Residue replacements in a minibinder against a thioredoxin family protein

The target is a thioredoxin family protein from Methanomicrobia.

Target sequence: MKVEIFGPEPSCVECKASLKNAKKAVKELGLDIEVVKKNVISDEGRKLGIALTPALVIDGKVIKLGSVPSKDAVKAAIERMLKMLEEEIEVVNTRIKELRR

Starting binder sequence: GPDEEAREALRGFGEWVRLMFGYLVDVLREQRRRLPPGEARRLIRAAFRNFARHVREEAREVAQ

Computed backbone of the complex, before any changes:
């Protein structure tokens, strides 16, 4: 899982604030999650269709566009993503048990 | 020196504006094809409002 901030290069005031908030969120969760800044003017930015910056992207999904995400918003987004992953694993495990029976 | 740093910052600001504008036009053309007309219009307005905010903020940084 990566936490990515998409924005212009060089980093603007809002991009720097977004990175700071995202790094604080990851630190508070105690997770080993990479936080990176990416240039929105890129093939990846085009493929994601990012038209407002800063953009918060977690695990390849656009979470928030066009404003600085708060630390708490980043924490909540990471927690939701982890919960969704846990639920997907549970579904797969249940299906495996059904197939083995 | 300070004067040289100011000139370089102004040049970098101009380059950034041009690159961001070109990028936004490209992305918004693509999004317009994929969205209902009302939604596309709202996205375009929001994107240029967002861009204008960034331009104003960076202009303040260059002027200081």

Every structure and outcome here is a computed prediction, not a measurement.

1. Problem: The template, meaning the best design so far, is initially the starting binder, and this mutant adds Y23E, L43I and A47E. In helix 1, Y23 lies against target V40, I41, G45, R46 and I50, hydrogen bonding to the backbones of V40, G45 and I50. In helix 2, L43 grazes target A51 and L52, and A47 rests on A51. Is the predicted effect beneficial, detrimental or neutral? Solution: Strongly detrimental, so the template stays. No reliable binding geometry emerges. Glutamate probably cannot replace the broad tyrosine ring, although the other replacements may share the blame.

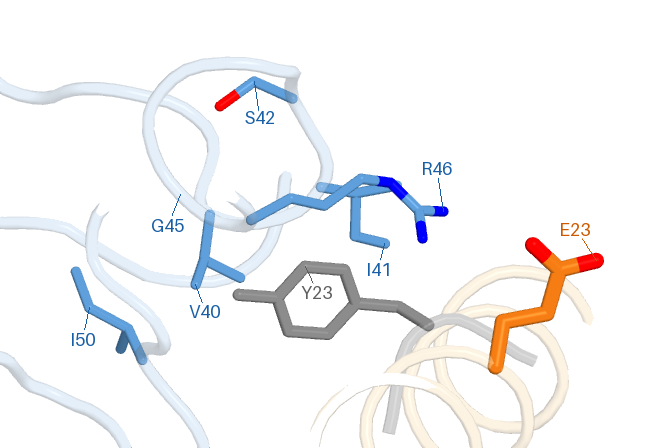
Y23E overlaid on the template's pose near target V40, I41, R46 and I50, with the old side chain gray, the new one orange and target residues blue. In every panel, a dashed line is a polar contact in that particular model; the description keeps to bonds found in a majority of the models.

2. Problem: Binder A46 lightly touches target L52, and its neighbour A47 sits against target A51. Is predicted complex formation favoured or disfavoured by A46D with A47F? Solution: Disfavoured, and the pair is dropped. The binder cannot be placed with confidence. A charge beside leucine may be costly, or phenylalanine may not fit the space alanine occupies.

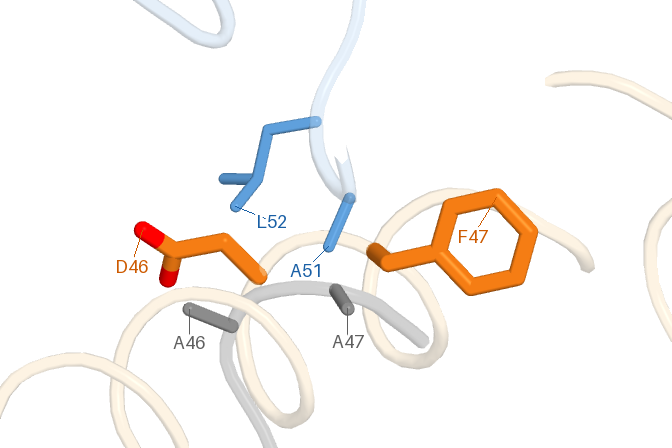
A46D and A47F overlaid on the template's pose beside target A51 and L52.

3. Problem: L19, in binder helix 1, only brushes target I41. Is the effect of L19I on predicted affinity positive, negative or null? Solution: Negative, so L19 stays. The mutant's placement is uncertain, and so faint a contact does not explain the loss. Isoleucine branches close to the backbone and may suit the helix less well.

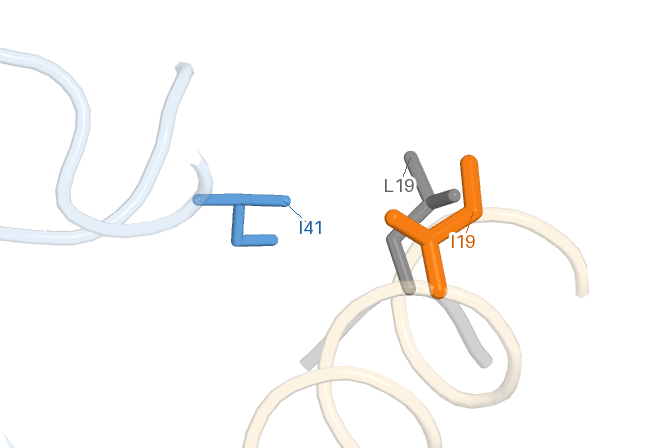
L19I beside target I41.

4. Problem: Binder Q31 hydrogen bonds to the backbone of target G49, and binder E58 leans on target C12. Before Q31T and E58Q go on the order sheet, are they expected to hurt binding? Solution: Yes, predicted binding suffers greatly, and neither is kept. The modelled complex is unreliable. Threonine may be too short to reach G49, but its effect is not separated from that of E58Q.

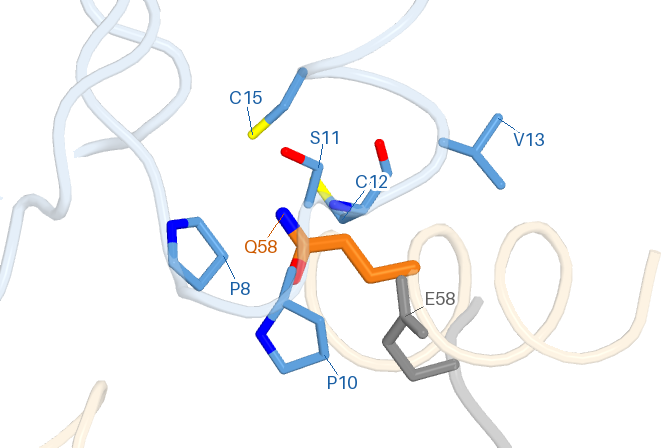
E58Q overlaid on the template's pose near target P10, C12 and V13.

5. Problem: Binder A46 grazes target L52, while binder N50 packs against L52 and hydrogen bonds to the target backbone at T53 and G66. Do A46V and N50A make a better predicted binder? Solution: No, a much worse one, and the template stands. No dependable pose is found. Alanine cannot form asparagine's side-chain hydrogen bonds, a plausible cause, though valine may also contribute.

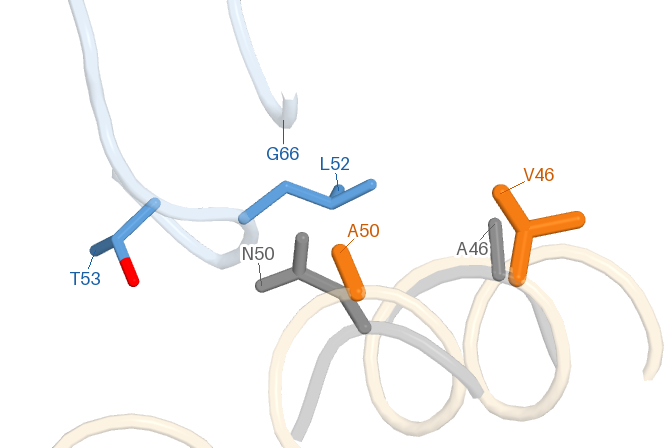
N50A and A46V overlaid on the template's pose with target L52, T53 and G66.

6. Problem: Binder L24 rests on target A51, A46 skims target L52, and E58 contacts target C12. Choose one label for the predicted effect of L24W, A46I and E58L together: beneficial, detrimental or neutral. Solution: Detrimental by a wide margin, so all are discarded. The binder's position is unresolved. Bulky tryptophan could crowd the loop around A51, but no replacement is tested alone.

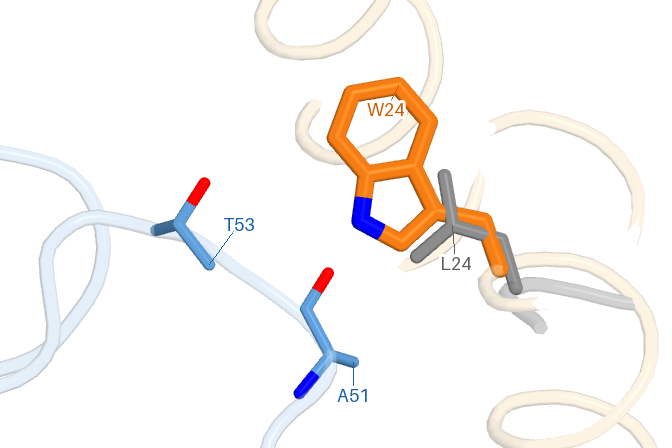
L24W near target A51 and T53.

7. Problem: E58, in binder helix 2, lies against target C12. Is modelled complex formation favoured or disfavoured by E58R? Solution: Favoured, and this mutant becomes the template. R58 now packs against target P10. The long arginine side chain may fit this loop better, and its positive charge may suit a region containing target E9 and E14, although no salt bridge from R58 appears.

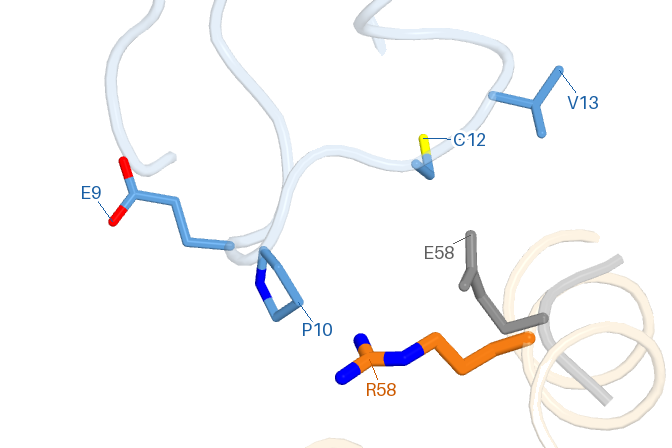
E58R with target E9, P10, C12 and V13.

8. Problem: L28, in binder helix 1, makes glancing contact with target A51. Is the effect of L28M on computed affinity positive, negative or null? Solution: Negative, so L28 remains. Methionine touches A51 just as lightly, while binder Y23 loses its hydrogen bond to the target V40 backbone. This suggests a small packing disturbance, though the lost bond need not be the cause.

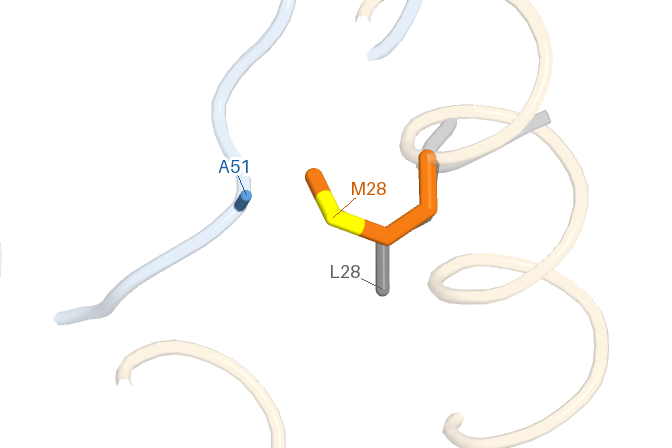
L28M beside target A51.

9. Problem: Binder N50 contacts target L52 and hydrogen bonds to the backbones of target T53 and G66. Before N50Y is ordered, is it predicted to hurt binding? Solution: Yes, severely, and N50 is retained. The mutant has no trustworthy docked position. A large ring probably cannot fit where the compact amide meets the backbone. Together with the mutant containing N50A, this suggests that both size and hydrogen bonding matter here.

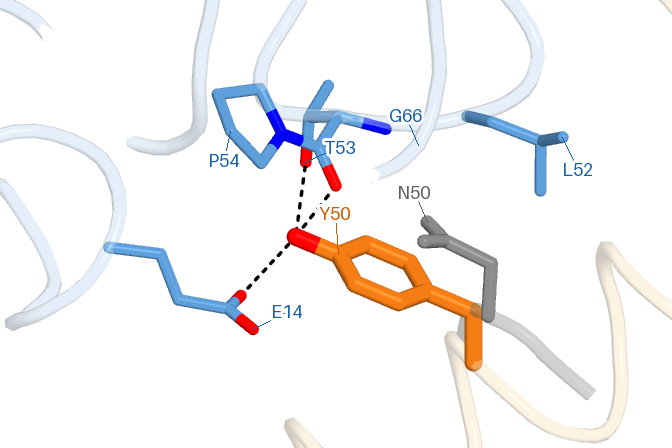
N50Y among target E14, L52, T53, P54 and G66.

10. Problem: Binder A46 only just reaches target L52. Does A46M make a better binder in the prediction? Solution: No, a far worse one, so the template is unchanged. No convincing complex forms, and the faint original contact offers little explanation. Mutants with aspartate, valine or isoleucine here also fare poorly, so a small residue may be needed, but only methionine is tested alone.

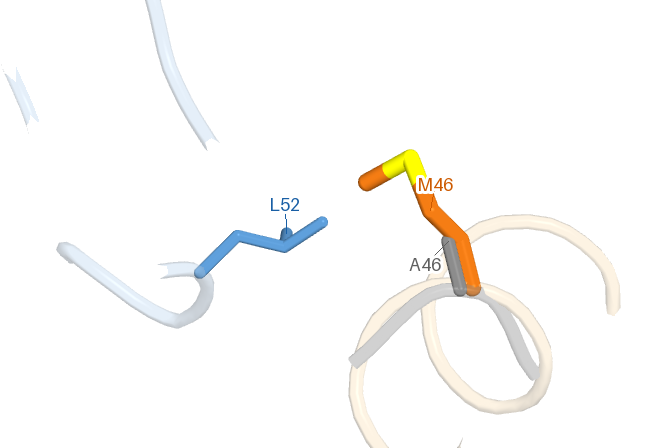
A46M overlaid on the template's pose beside target L52.

11. Problem: In binder helix 1, M20 lies against target V40 and I41, G22 has no consistent target contact, and L24 rests on target A51. Are M20Q, G22E and L24I together predicted to be beneficial, detrimental or neutral? Solution: Beneficial, and all three enter the template. Q20 only brushes target P8 and I41, and I24 grazes A51, but binder W16 gains a hydrogen bond to the target E9 backbone. E22 makes no steady contact and may stabilise the helix better than glycine. These gains could outweigh the lighter packing, though no single replacement can be credited.

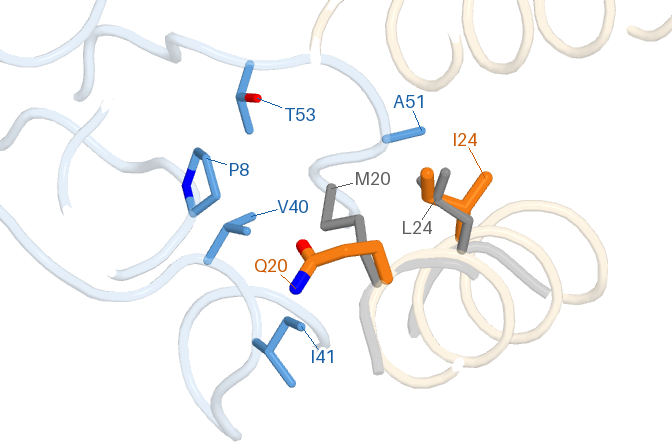
M20Q and L24I with target P8, V40, I41 and A51.

12. Problem: Binder R7 has no lasting contact with the target, and binder I24 skims target A51. Is predicted complex formation favoured or disfavoured by R7A with I24L? Solution: Favoured, and both are carried forward. The restored L24 packs against A51 again, while A7 makes no steady contact. Leucine's shape plausibly fits better, but alanine could also help by supporting helix 1.

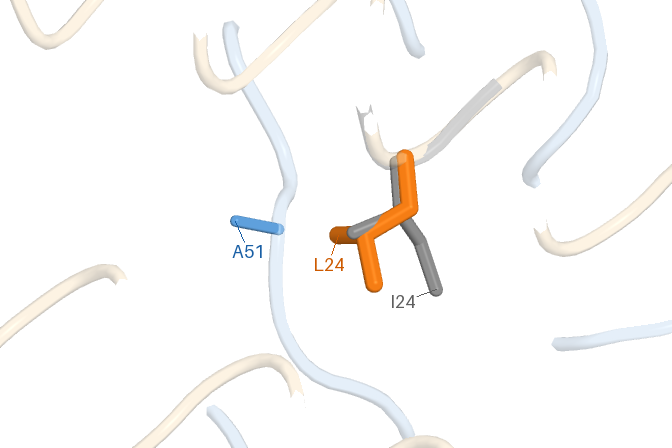
I24L beside target A51.

13. Problem: Binder L24 sits against target A51, and binder E61 lightly touches target C12 and V13. Is the effect of L24I with E61G on predicted affinity positive, negative or null? Solution: Negative, so the template stays. I24 hardly reaches A51 and G61 has no steady contact, although binder A47 gains packing against target L52. Looser contact at position 24 and glycine's tendency to fray helices may both contribute.

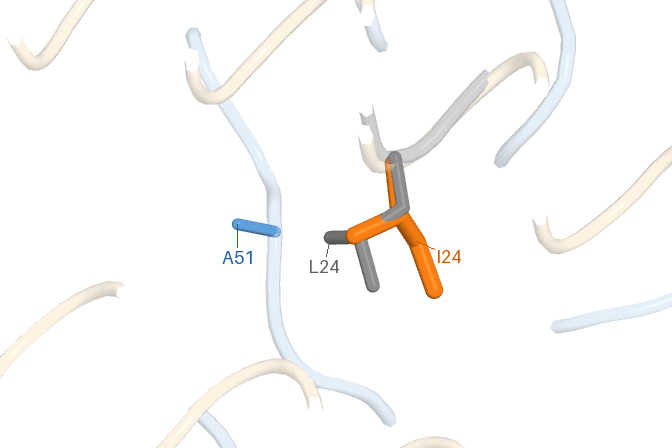
L24I beside target A51.

14. Problem: Binder Q31 hydrogen bonds to the target G49 backbone. Binder R53 forms a salt bridge with target E14 and a hydrogen bond to the target G66 backbone. Before Q31A and R53Y go on the order sheet, are they expected to hurt binding? Solution: Yes, modelled binding suffers badly, and neither is adopted. A31 loses the G49 contact, while Y53 packs against and hydrogen bonds to E14 without the salt bridge or the G66 bond. The binder shifts, and its W16 no longer packs against target P8. These losses probably outweigh the relief of a close approach between like charges, binder E57 and target E14.

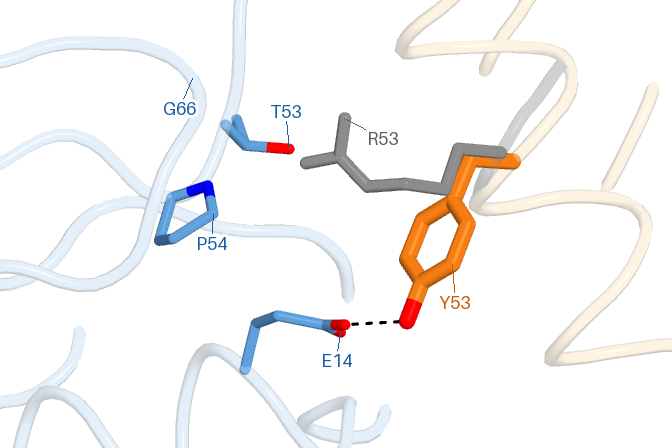
R53Y with target E14, T53, P54 and G66.

15. Problem: Binder Y23 covers target V40, I41, G45, R46 and I50, hydrogen bonding to the G45 and I50 backbones. Binder V27 contacts target R46, G49 and A51. Do Y23S and V27M make a better predicted binder? Solution: No, a much worse one, and the template holds. M27 keeps valine's partners, but S23 packs only against I41. Binder D26 also loses its salt bridge to target R46, and binder A47 its packing against A51. Removing the ring is the likelier cause, though methionine's extra length may contribute.

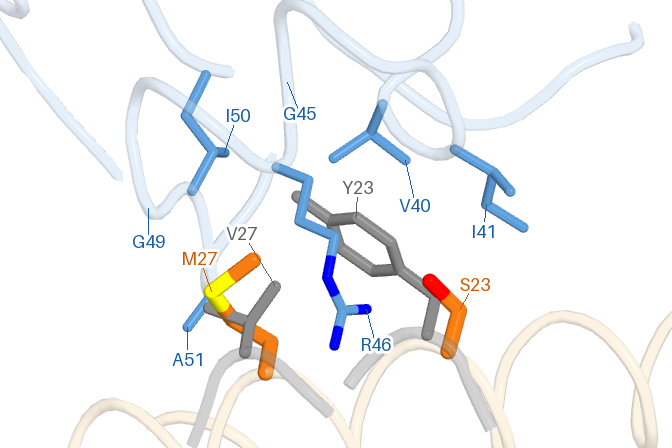
Y23S and V27M with target V40, I41, R46, G49, I50 and A51.

16. Problem: Binder Y23 holds the same target patch and backbone bonds, L43 brushes target A51 and L52, and E61 grazes target C12 and V13. Choose one label for the predicted effect of Y23L, L43S and E61Y: beneficial, detrimental or neutral. Solution: Highly detrimental, and none is kept. The binding geometry is uncertain. Leucine lacks tyrosine's reach and hydroxyl, so hydrophobicity alone may not suffice, although the accompanying replacements cloud that inference.

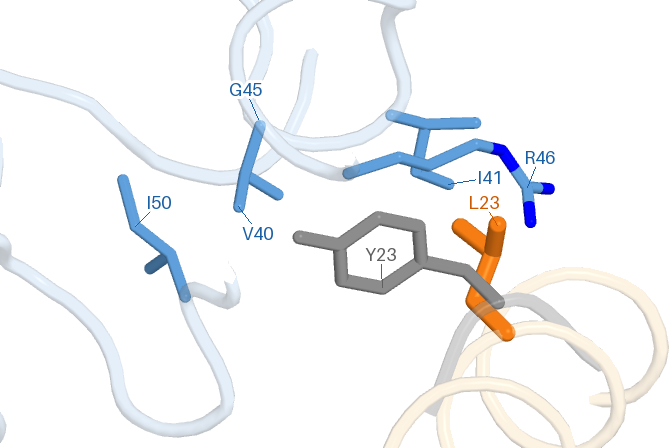
Y23L overlaid on the template's pose near target V40, I41, G45, R46 and I50.

The best design overall is mutant 12, which differs from the start by R7A, M20Q, G22E and E58R. It is predicted to be a far better binder than the start, with a confidently modelled interface.

Final binder sequence: GPDEEAAEALRGFGEWVRLQFEYLVDVLREQRRRLPPGEARRLIRAAFRNFARHVRERAREVAQ

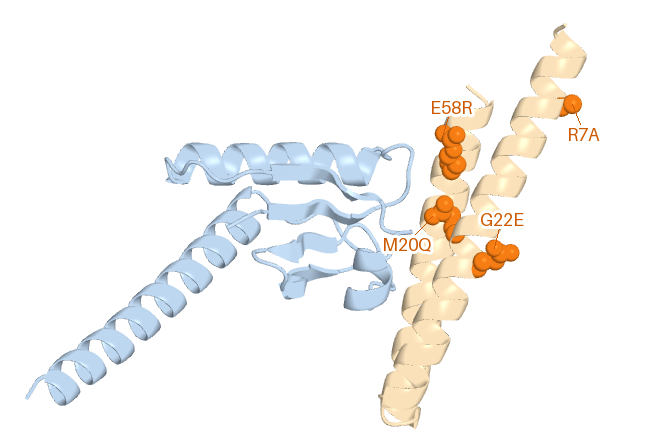
The final complex, with the target pale blue, the binder pale orange and the side chains that differ from the start as orange spheres.

On binder helix 1, the predictions favour tyrosine at 23, whose ring covers the target patch around V40, I41 and I50 while its hydroxyl can bond to backbone. Moderately sized hydrophobic residues, L24 and V27, meet target A51. W16 supplies a ring against target P8 and a bond to the E9 backbone, D26 a negative charge for target R46, and Q31 a long amide for the target G49 backbone.

On helix 2, they favour small alanines at 46 and 47 beside target L52 and A51, with compact N50 and polar H54 hydrogen bonding to target T53. Arginines at 53 and 58 meet target E14 and P10 respectively. Of these interface preferences, those at 46, 50 and 58 rest on single replacements, while the others come from combined replacements or, for W16, D26 and H54, from contacts alone.

The predictions argue against removing side chains that bond to the target's backbone, adding bulk at 46, 47 or 50, and giving up the charge at 53. Even conservative replacements of the peripheral L19 and L28 lower predicted affinity, so a light contact does not mean that a position is free to change.